# Side-chain edits in a minibinder against a bacterial response regulator

The site on this target, a bacterial two-component response regulator, posed a mixed chemical problem. A binder had to cover exposed aromatic side chains while accommodating the acidic and basic residues around them, which are costly to remove from water without a partner. All structures and binding changes described here were computed, and none was checked by experiment.

Target sequence: MAKVLVADDSATAVALLQNAVSEAGHVSLVATNGDDAMRLAVAEKPALILLDVVMPKVDGFQVCRRLRKQPETASTPIVIVTSKDQETDKFWGIRQGANDYITKPFEPKALADLIRKHIG

Starting binder sequence: SKRLEEINKASDETRKAVFKIYKASLKDKELKKKADKLVEETLDAQDKIYQAALAKDKEEEARQ

The predicted pose of the binder on its target:
């Protein structure tokens, strides 16, 4: 049982992501903006971050980059879960430091499998 | 802020353009090395501009 940070500003998306975290046997923390995502990632040291790159007032690709640059979170697994579904979006997500990328809408078991892949 | 929104939108367009260059460079080893460097320089430049814009927004909020 580990902590998973869910960074998404949509209440519907947060509920779906939290269900997938629970199905994988873990507990979730929620951030609804990039500043809170950064703060909680440092403070709570989650085993995995599920990050939406479409959040208000934040370029989520930059959040991913910043997490990789901070020593406290530099090696924390990051999975991008987002509606940005173009080839270029996935390319930049991986180059910013994400370990995996899944697009919305997602199949719940596929997300739970990715969570297990990165945590166990 | 409108400043961050404009910067983020322009950054997204820049990333799309850089990706086109990267894809066009993949089949030549020397071009791929140069394209990989361009990608990394783009990441670094966008991070610096984004952080500077955030700092300016926070300064303006503190004065208001």
């Amino acid at each position: 049982m580990a902590k998973v940070l869910v960074a998404d500003d949509s209440a519907t998306a947060v509920a779906l992501l939290q269900n997938a975290v629970s199905e994988a046997g873990h507990v979730s923390l929620v951030a609804t903006n990039g500043d809170d995502a950064m703060r909680l990632a440092v403070a709570e040291k989650p085993a995995l971050i599920l990050l939406d790159v479409v959040m208000p007032k934040v370029d989520g690709f930059q959040v991913c980059r910043r997490l990789r640059k901070q020593p406290e979170t530099a090696s924390t697994p990051i999975v991008i879960v987002t509606s940005k579904d173009q080839e270029t979006d996935k390319f930049w997500g991986i180059r910013q430091g994400a370990n995996d990328y899944i697009t919305k809408p997602f199949e719940p078991k596929a997300l739970a499998d990715l969570i297990r892949k990165h945590i166990g | 802020s409108k400043r961050l929104e404009e910067i983020n939108k322009a950054s997204d367009e820049t990333r799309k353009a850089v990706f086109k260059i990267y894809k066009a460079s993949l089949k030549d080893k020397e071009l791929k090395k140069k394209a990989d460097k361009l990608v990394e320089e783009t990441l670094d430049a966008q991070d610096k501009i984004y952080q500077a814009a955030l700092a300016k927004d926070k300064e303006e909020e503190a004065r208001q």

The 64-residue binder met the target with two helices. Each trial made one edit to the incumbent, the best design up to that point, and was judged against it.

## Arg15 to Ile

Binder Arg15, on helix 1, formed a salt bridge with target Asp59 and met target Trp92 through packing and a backbone hydrogen bond. The edit was expected to hurt binding. Isoleucine still touched Trp92 but lost both polar interactions, suggesting that packing alone was insufficient here.

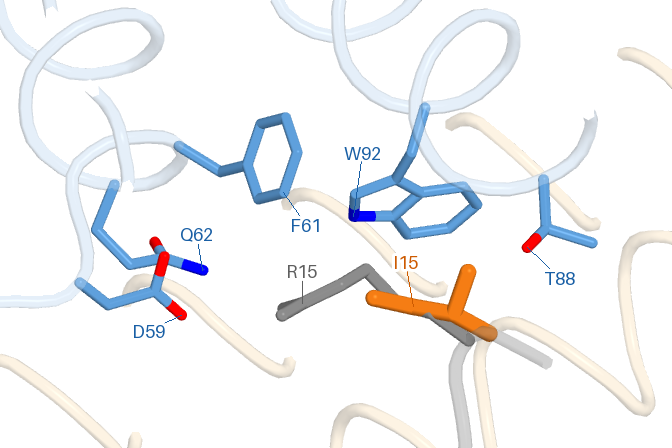
Arg15 to Ile, with the old side chain gray, the new one orange, and target Asp59, Phe61, Gln62, Thr88 and Trp92 blue. Each close-up shows one of several predicted models, with close polar atoms joined by dashes; the description keeps to bonds found in a majority of the models.

## Asp12 to Phe

On helix 1, Asp12 paired with target Lys84 while lying near the like charge of target Asp89. Phenylalanine was expected to hurt greatly. The ring only grazed Asp89, the salt bridge disappeared, and contacts shifted along both binder helices. Losing the ion pair and adding bulk probably outweighed any relief from repulsion.

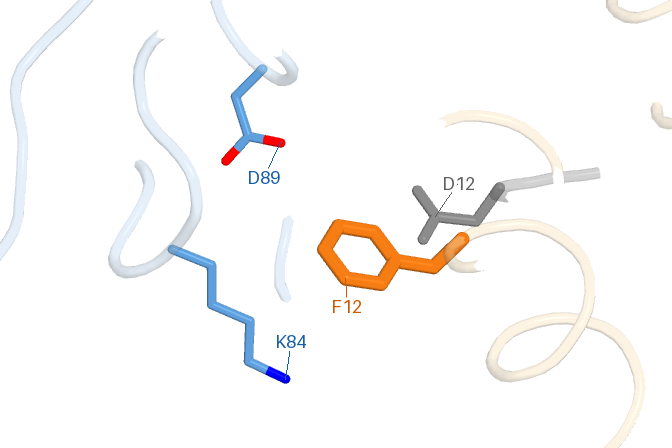
Asp12 to Phe beside target Lys84 and Asp89.

## Thr42 to Val

Thr42, on helix 2, rested against target Trp92. Little change in binding was expected from valine. This similarly shaped residue kept the contact, so the threonine hydroxyl appeared dispensable.

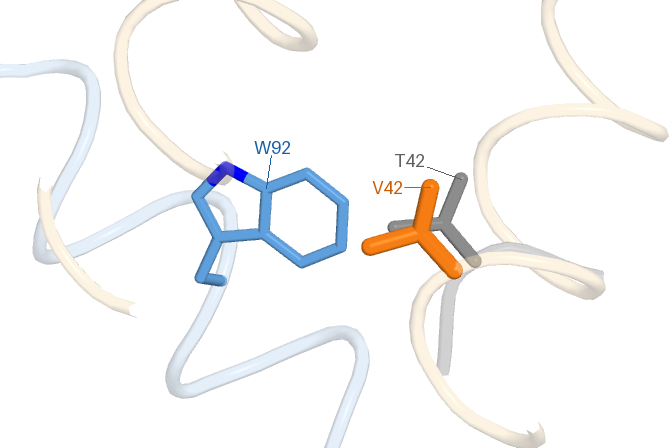
Thr42 to Val next to target Trp92.

## Glu40 to Ile

Glu40 formed salt bridges from helix 2 to target Arg65 and Arg95. Its replacement was expected neither to help nor to hurt. Isoleucine made no persistent contact, and Arg95 also lost its bridge to binder Asp36 while gaining a hydrogen bond with binder Tyr22. That bond may have compensated, or the bridges may have contributed little.

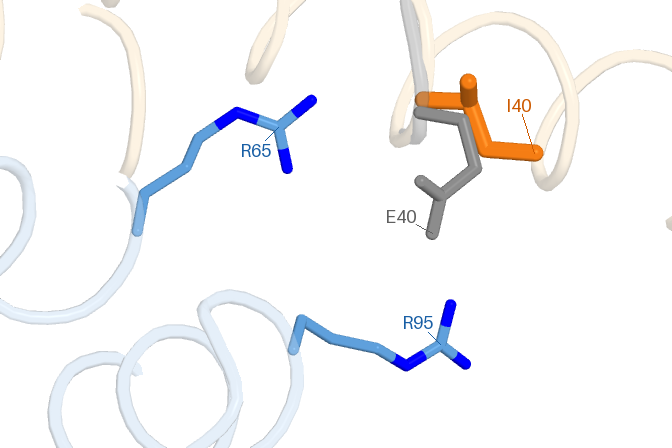
Glu40 to Ile with target Arg65 and Arg95.

## Asn8 to Asp

Asn8, on helix 1, lightly brushed target Val58 and Asp59. The expected effect of aspartate was neutral. It placed a negative charge near Asp59, apparently too peripheral to carry a clear penalty.

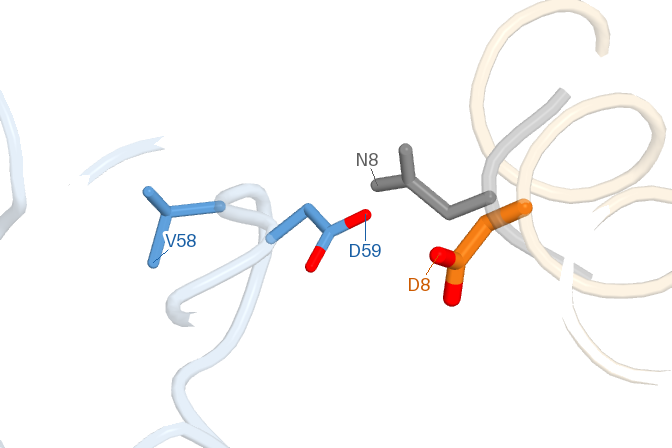
Asn8 to Asp near target Val58 and Asp59.

## Tyr22 to Leu

Tyr22, on helix 1, lay against target Phe91. Leucine was expected to hurt severely. The binder could no longer be placed on the target with confidence, so its new contacts were unknown. The smaller, branched side chain may have been a poor substitute for a broad aromatic face.

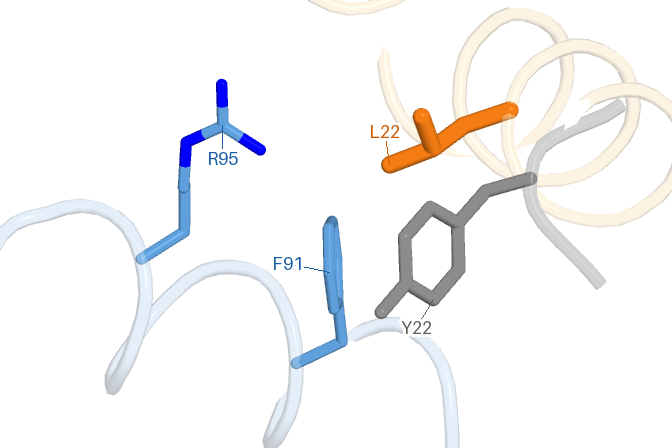
Tyr22 to Leu with target Phe91 and Arg95.

## Phe19 to Leu

Phe19 extended from helix 1 across target Glu87, Thr88 and Phe91. This edit was expected to hurt by a wide margin. No reliable bound arrangement emerged, leaving the cause uncertain, although leucine plausibly lacked the area to span those residues.

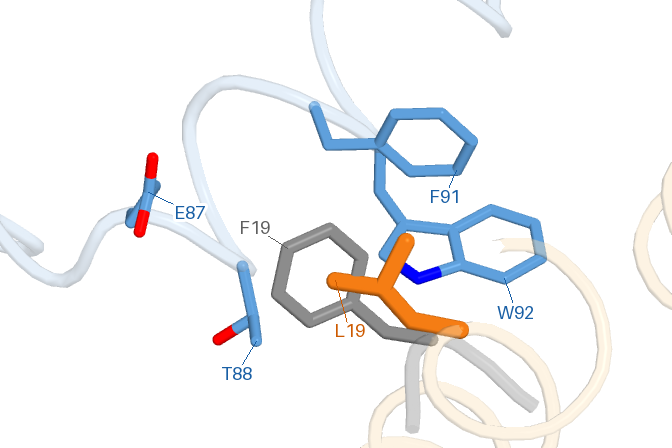
Phe19 to Leu with target Glu87, Thr88, Phe91 and Trp92.

## Tyr50 to Lys

Tyr50, on helix 2, touched target Asp59 and Gln62 and hydrogen-bonded to the Asp59 backbone. With lysine, binding was expected to stay about the same. Lys50 packed against and hydrogen-bonded to Gln62 and formed a salt bridge with Asp59, while binder Arg15 lost its own bridge to that residue. Despite added packing elsewhere, the result probably amounted to an even exchange.

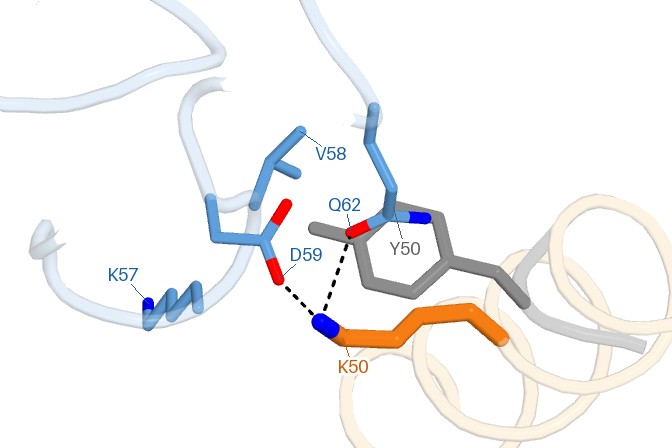
Tyr50 to Lys beside target Lys57, Val58, Asp59 and Gln62.

## Asn8 to Glu

Binder Asn8, in glancing contact with target Val58 and Asp59, was next changed to glutamate. No appreciable difference was expected. Glu8 found no lasting partner, although binder Asp47 gained a backbone hydrogen bond with target Gln62. Both acids tried at position 8 thus pointed to a tolerant position.

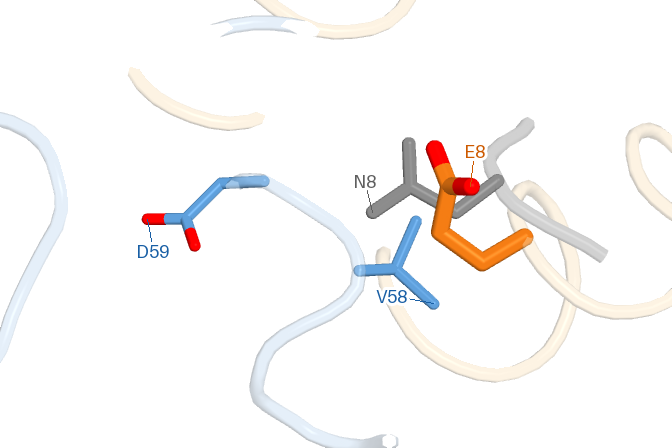
Asn8 to Glu near target Val58 and Asp59.

## Gln51 to Met

Gln51, on helix 2, leaned on target Arg66. Methionine was expected to help, and this variant became the incumbent. Met51 kept the same partner. Arginine carries a hydrocarbon stem beneath its charged tip, and a flexible nonpolar side chain probably suited that stem better than an amide did.

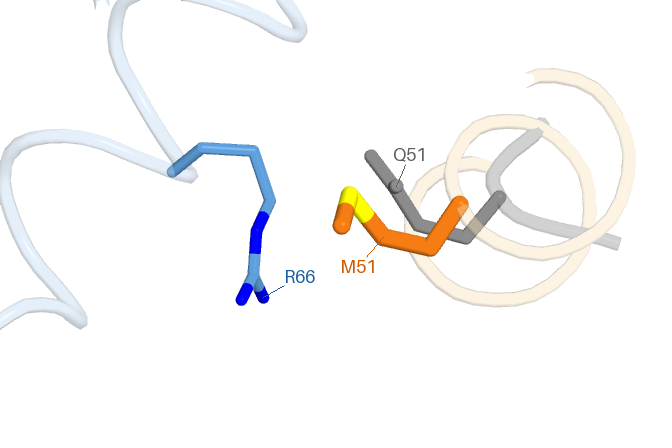
Gln51 to Met against target Arg66.

## Leu4 to Met

In the incumbent, now carrying Met51, Leu4 on helix 1 touched target Lys57. The edit was expected to leave binding essentially unchanged. Met4 held no consistent contact, suggesting that packing at this end of the helix mattered little.

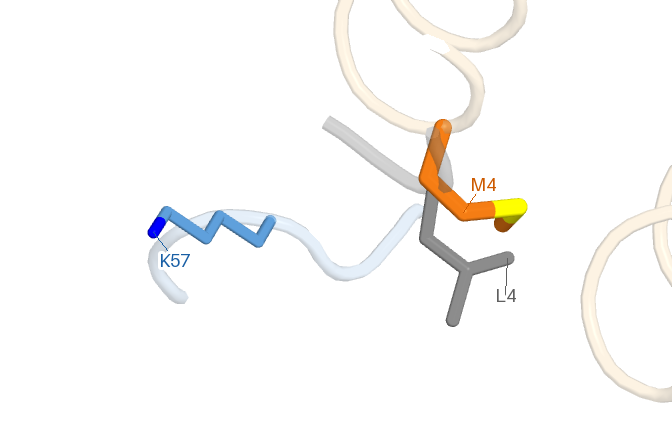
Leu4 to Met near target Lys57.

## Asp47 to Gln

From helix 2, Asp47 formed salt bridges with target Arg66 and Lys69, packed against Arg65 and shared a backbone hydrogen bond with Gln62. Glutamine was expected to hurt. Only the Arg65 contact survived at this position, although binder Asp44 picked up a bridge to Lys69. A neutral amide apparently could not replace a carboxylate facing this basic cluster.

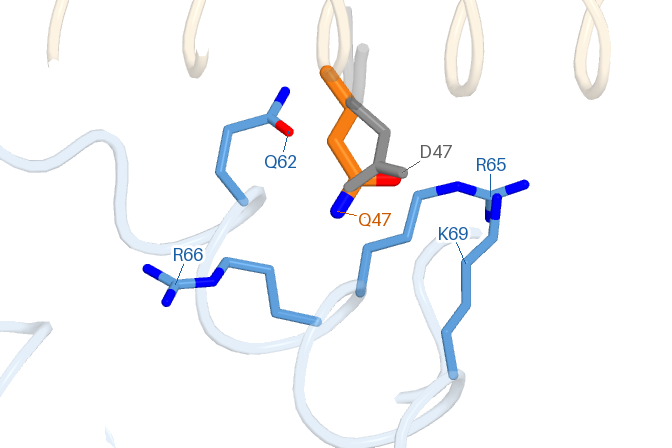
Asp47 to Gln among target Gln62, Arg65, Arg66 and Lys69.

## Lys23 to Gln

Lys23, on helix 1, formed a salt bridge with target Glu87. Removing its charge was expected to make little difference. Glutamine scarcely reached Glu87, so the original pair, perhaps weakened by surrounding water, seemed to add little.

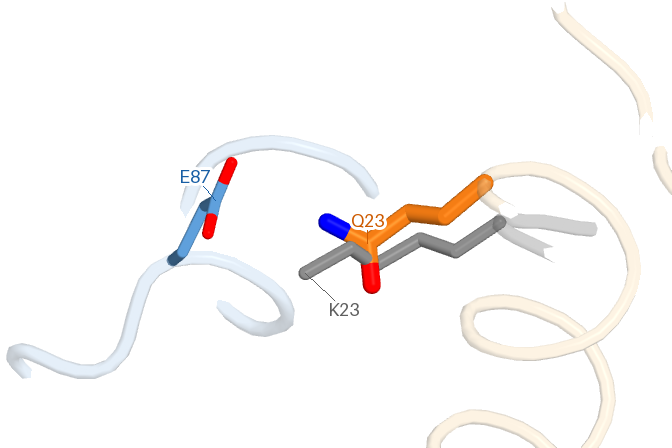
Lys23 to Gln beside target Glu87.

## Leu43 to Met

Leu43, on helix 2, sat among target Arg65, Trp92, Arg95 and Gln96. The edit was expected to help and joined Met51 in a new incumbent. Methionine touched the same residues, while binder Tyr50 gained a hydrogen bond to target Asp59 and binder Leu54 reached target Asp35. The unbranched chain may have fitted this pocket more easily and let the helix settle.

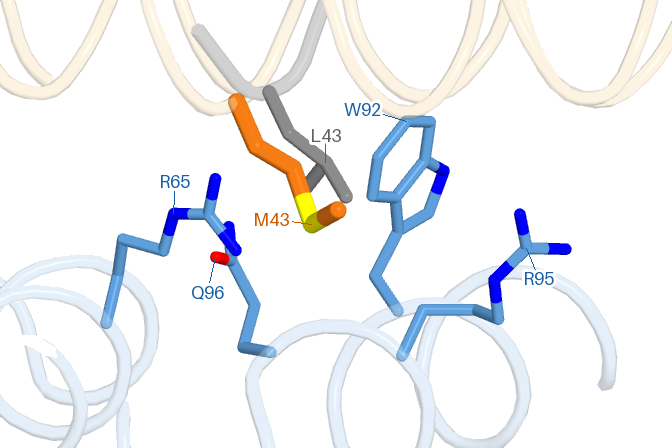
Leu43 to Met among target Arg65, Trp92, Arg95 and Gln96.

## Lys23 to His

In this incumbent, binder Lys23 both packed against target Glu87 and paired with its charge. Histidine was expected to be neutral in effect. Like glutamine, it made only marginal contact, supporting the inference that this salt bridge was optional.

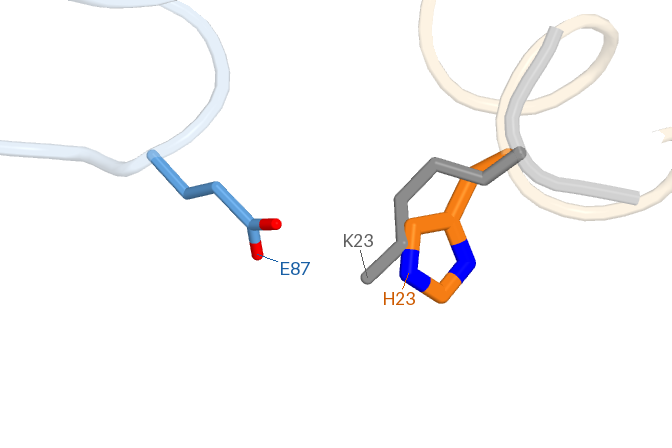
Lys23 to His beside target Glu87.

## Arg15 to Thr

Binder Arg15 now touched target Phe61, alongside its salt bridge to Asp59 and its packing and backbone hydrogen bond with Trp92. Threonine was expected to hurt greatly. It retained only the Trp92 packing, and losses elsewhere included the hydrogen bond from binder Tyr50 to Asp59. As with isoleucine, a short branched residue probably lacked the necessary reach and charge.

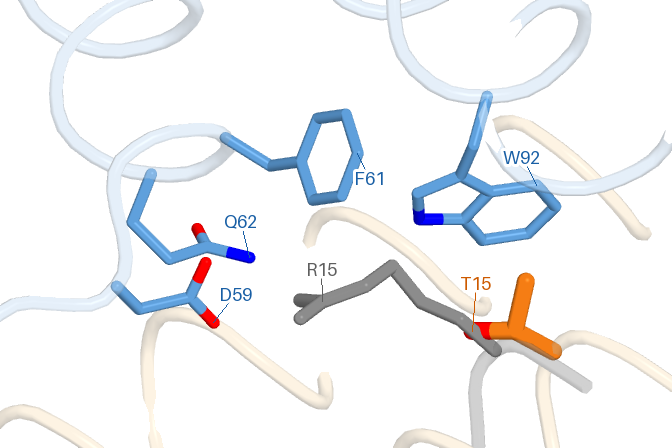
Arg15 to Thr with target Asp59, Phe61, Gln62 and Trp92.

## Tyr22 to Asp

Binder Tyr22, still resting on target Phe91, was changed to aspartate. The substitution was expected to hurt badly. Asp22 remained against Phe91, but binder Leu4, Asp47 and Tyr50 each lost an interaction. A small charged group was probably a poor partner for the ring, and together with the leucine result this suggested a preference for an aromatic residue.

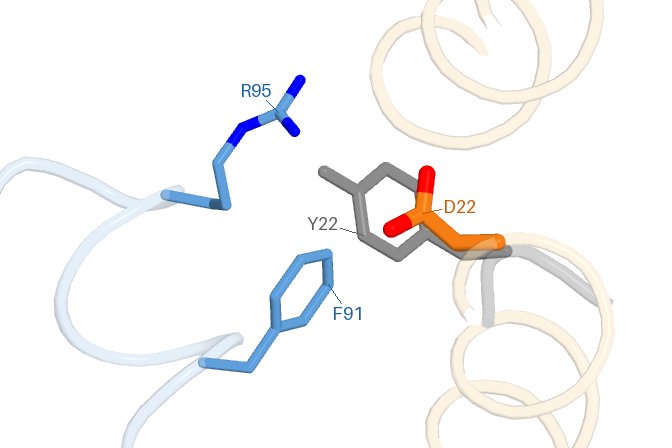
Tyr22 to Asp with target Phe91 and Arg95.

## The design with Gln51 to Met and Leu43 to Met

The best design carried these two edits, which together were expected to help greatly relative to the start. Its interface was predicted with confidence.

Final binder sequence: SKRLEEINKASDETRKAVFKIYKASLKDKELKKKADKLVEETMDAQDKIYMAALAKDKEEEARQ

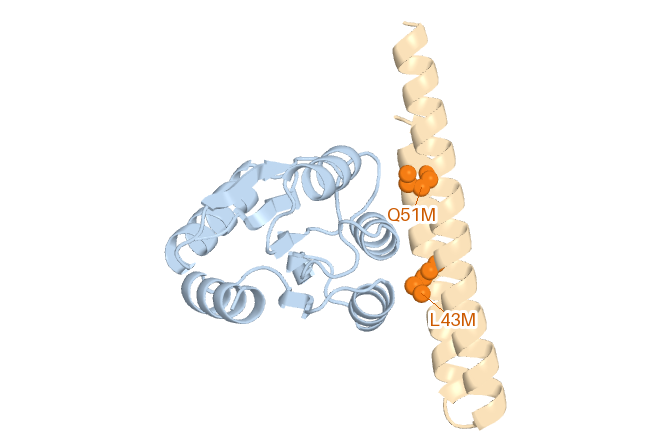
The whole final complex, with the target pale blue, the binder pale orange, and Met43 and Met51 as orange spheres.

## What the predictions favored

On helix 1, the predictions favored the aromatic rings of Phe19 and Tyr22 against target Phe91, the long cationic Arg15 spanning target Asp59 and Trp92, and acidic Asp12 beside target Lys84. On helix 2, they favored a negative charge at position 47, facing target Arg66 and Lys69. They also preferred flexible, nonpolar methionine at position 43, between target Trp92 and its neighbouring arginines, and at position 51, against target Arg66.

Binder positions 4, 8, 23, 40, 42 and 50 tolerated the substitutions tried, even where a salt bridge was lost. The changes to avoid, by these predictions, were replacing either helix 1 ring at 19 or 22 with a smaller nonaromatic group, putting a short branched residue at 15, placing a bulky hydrophobe at 12, and removing the charge at 47.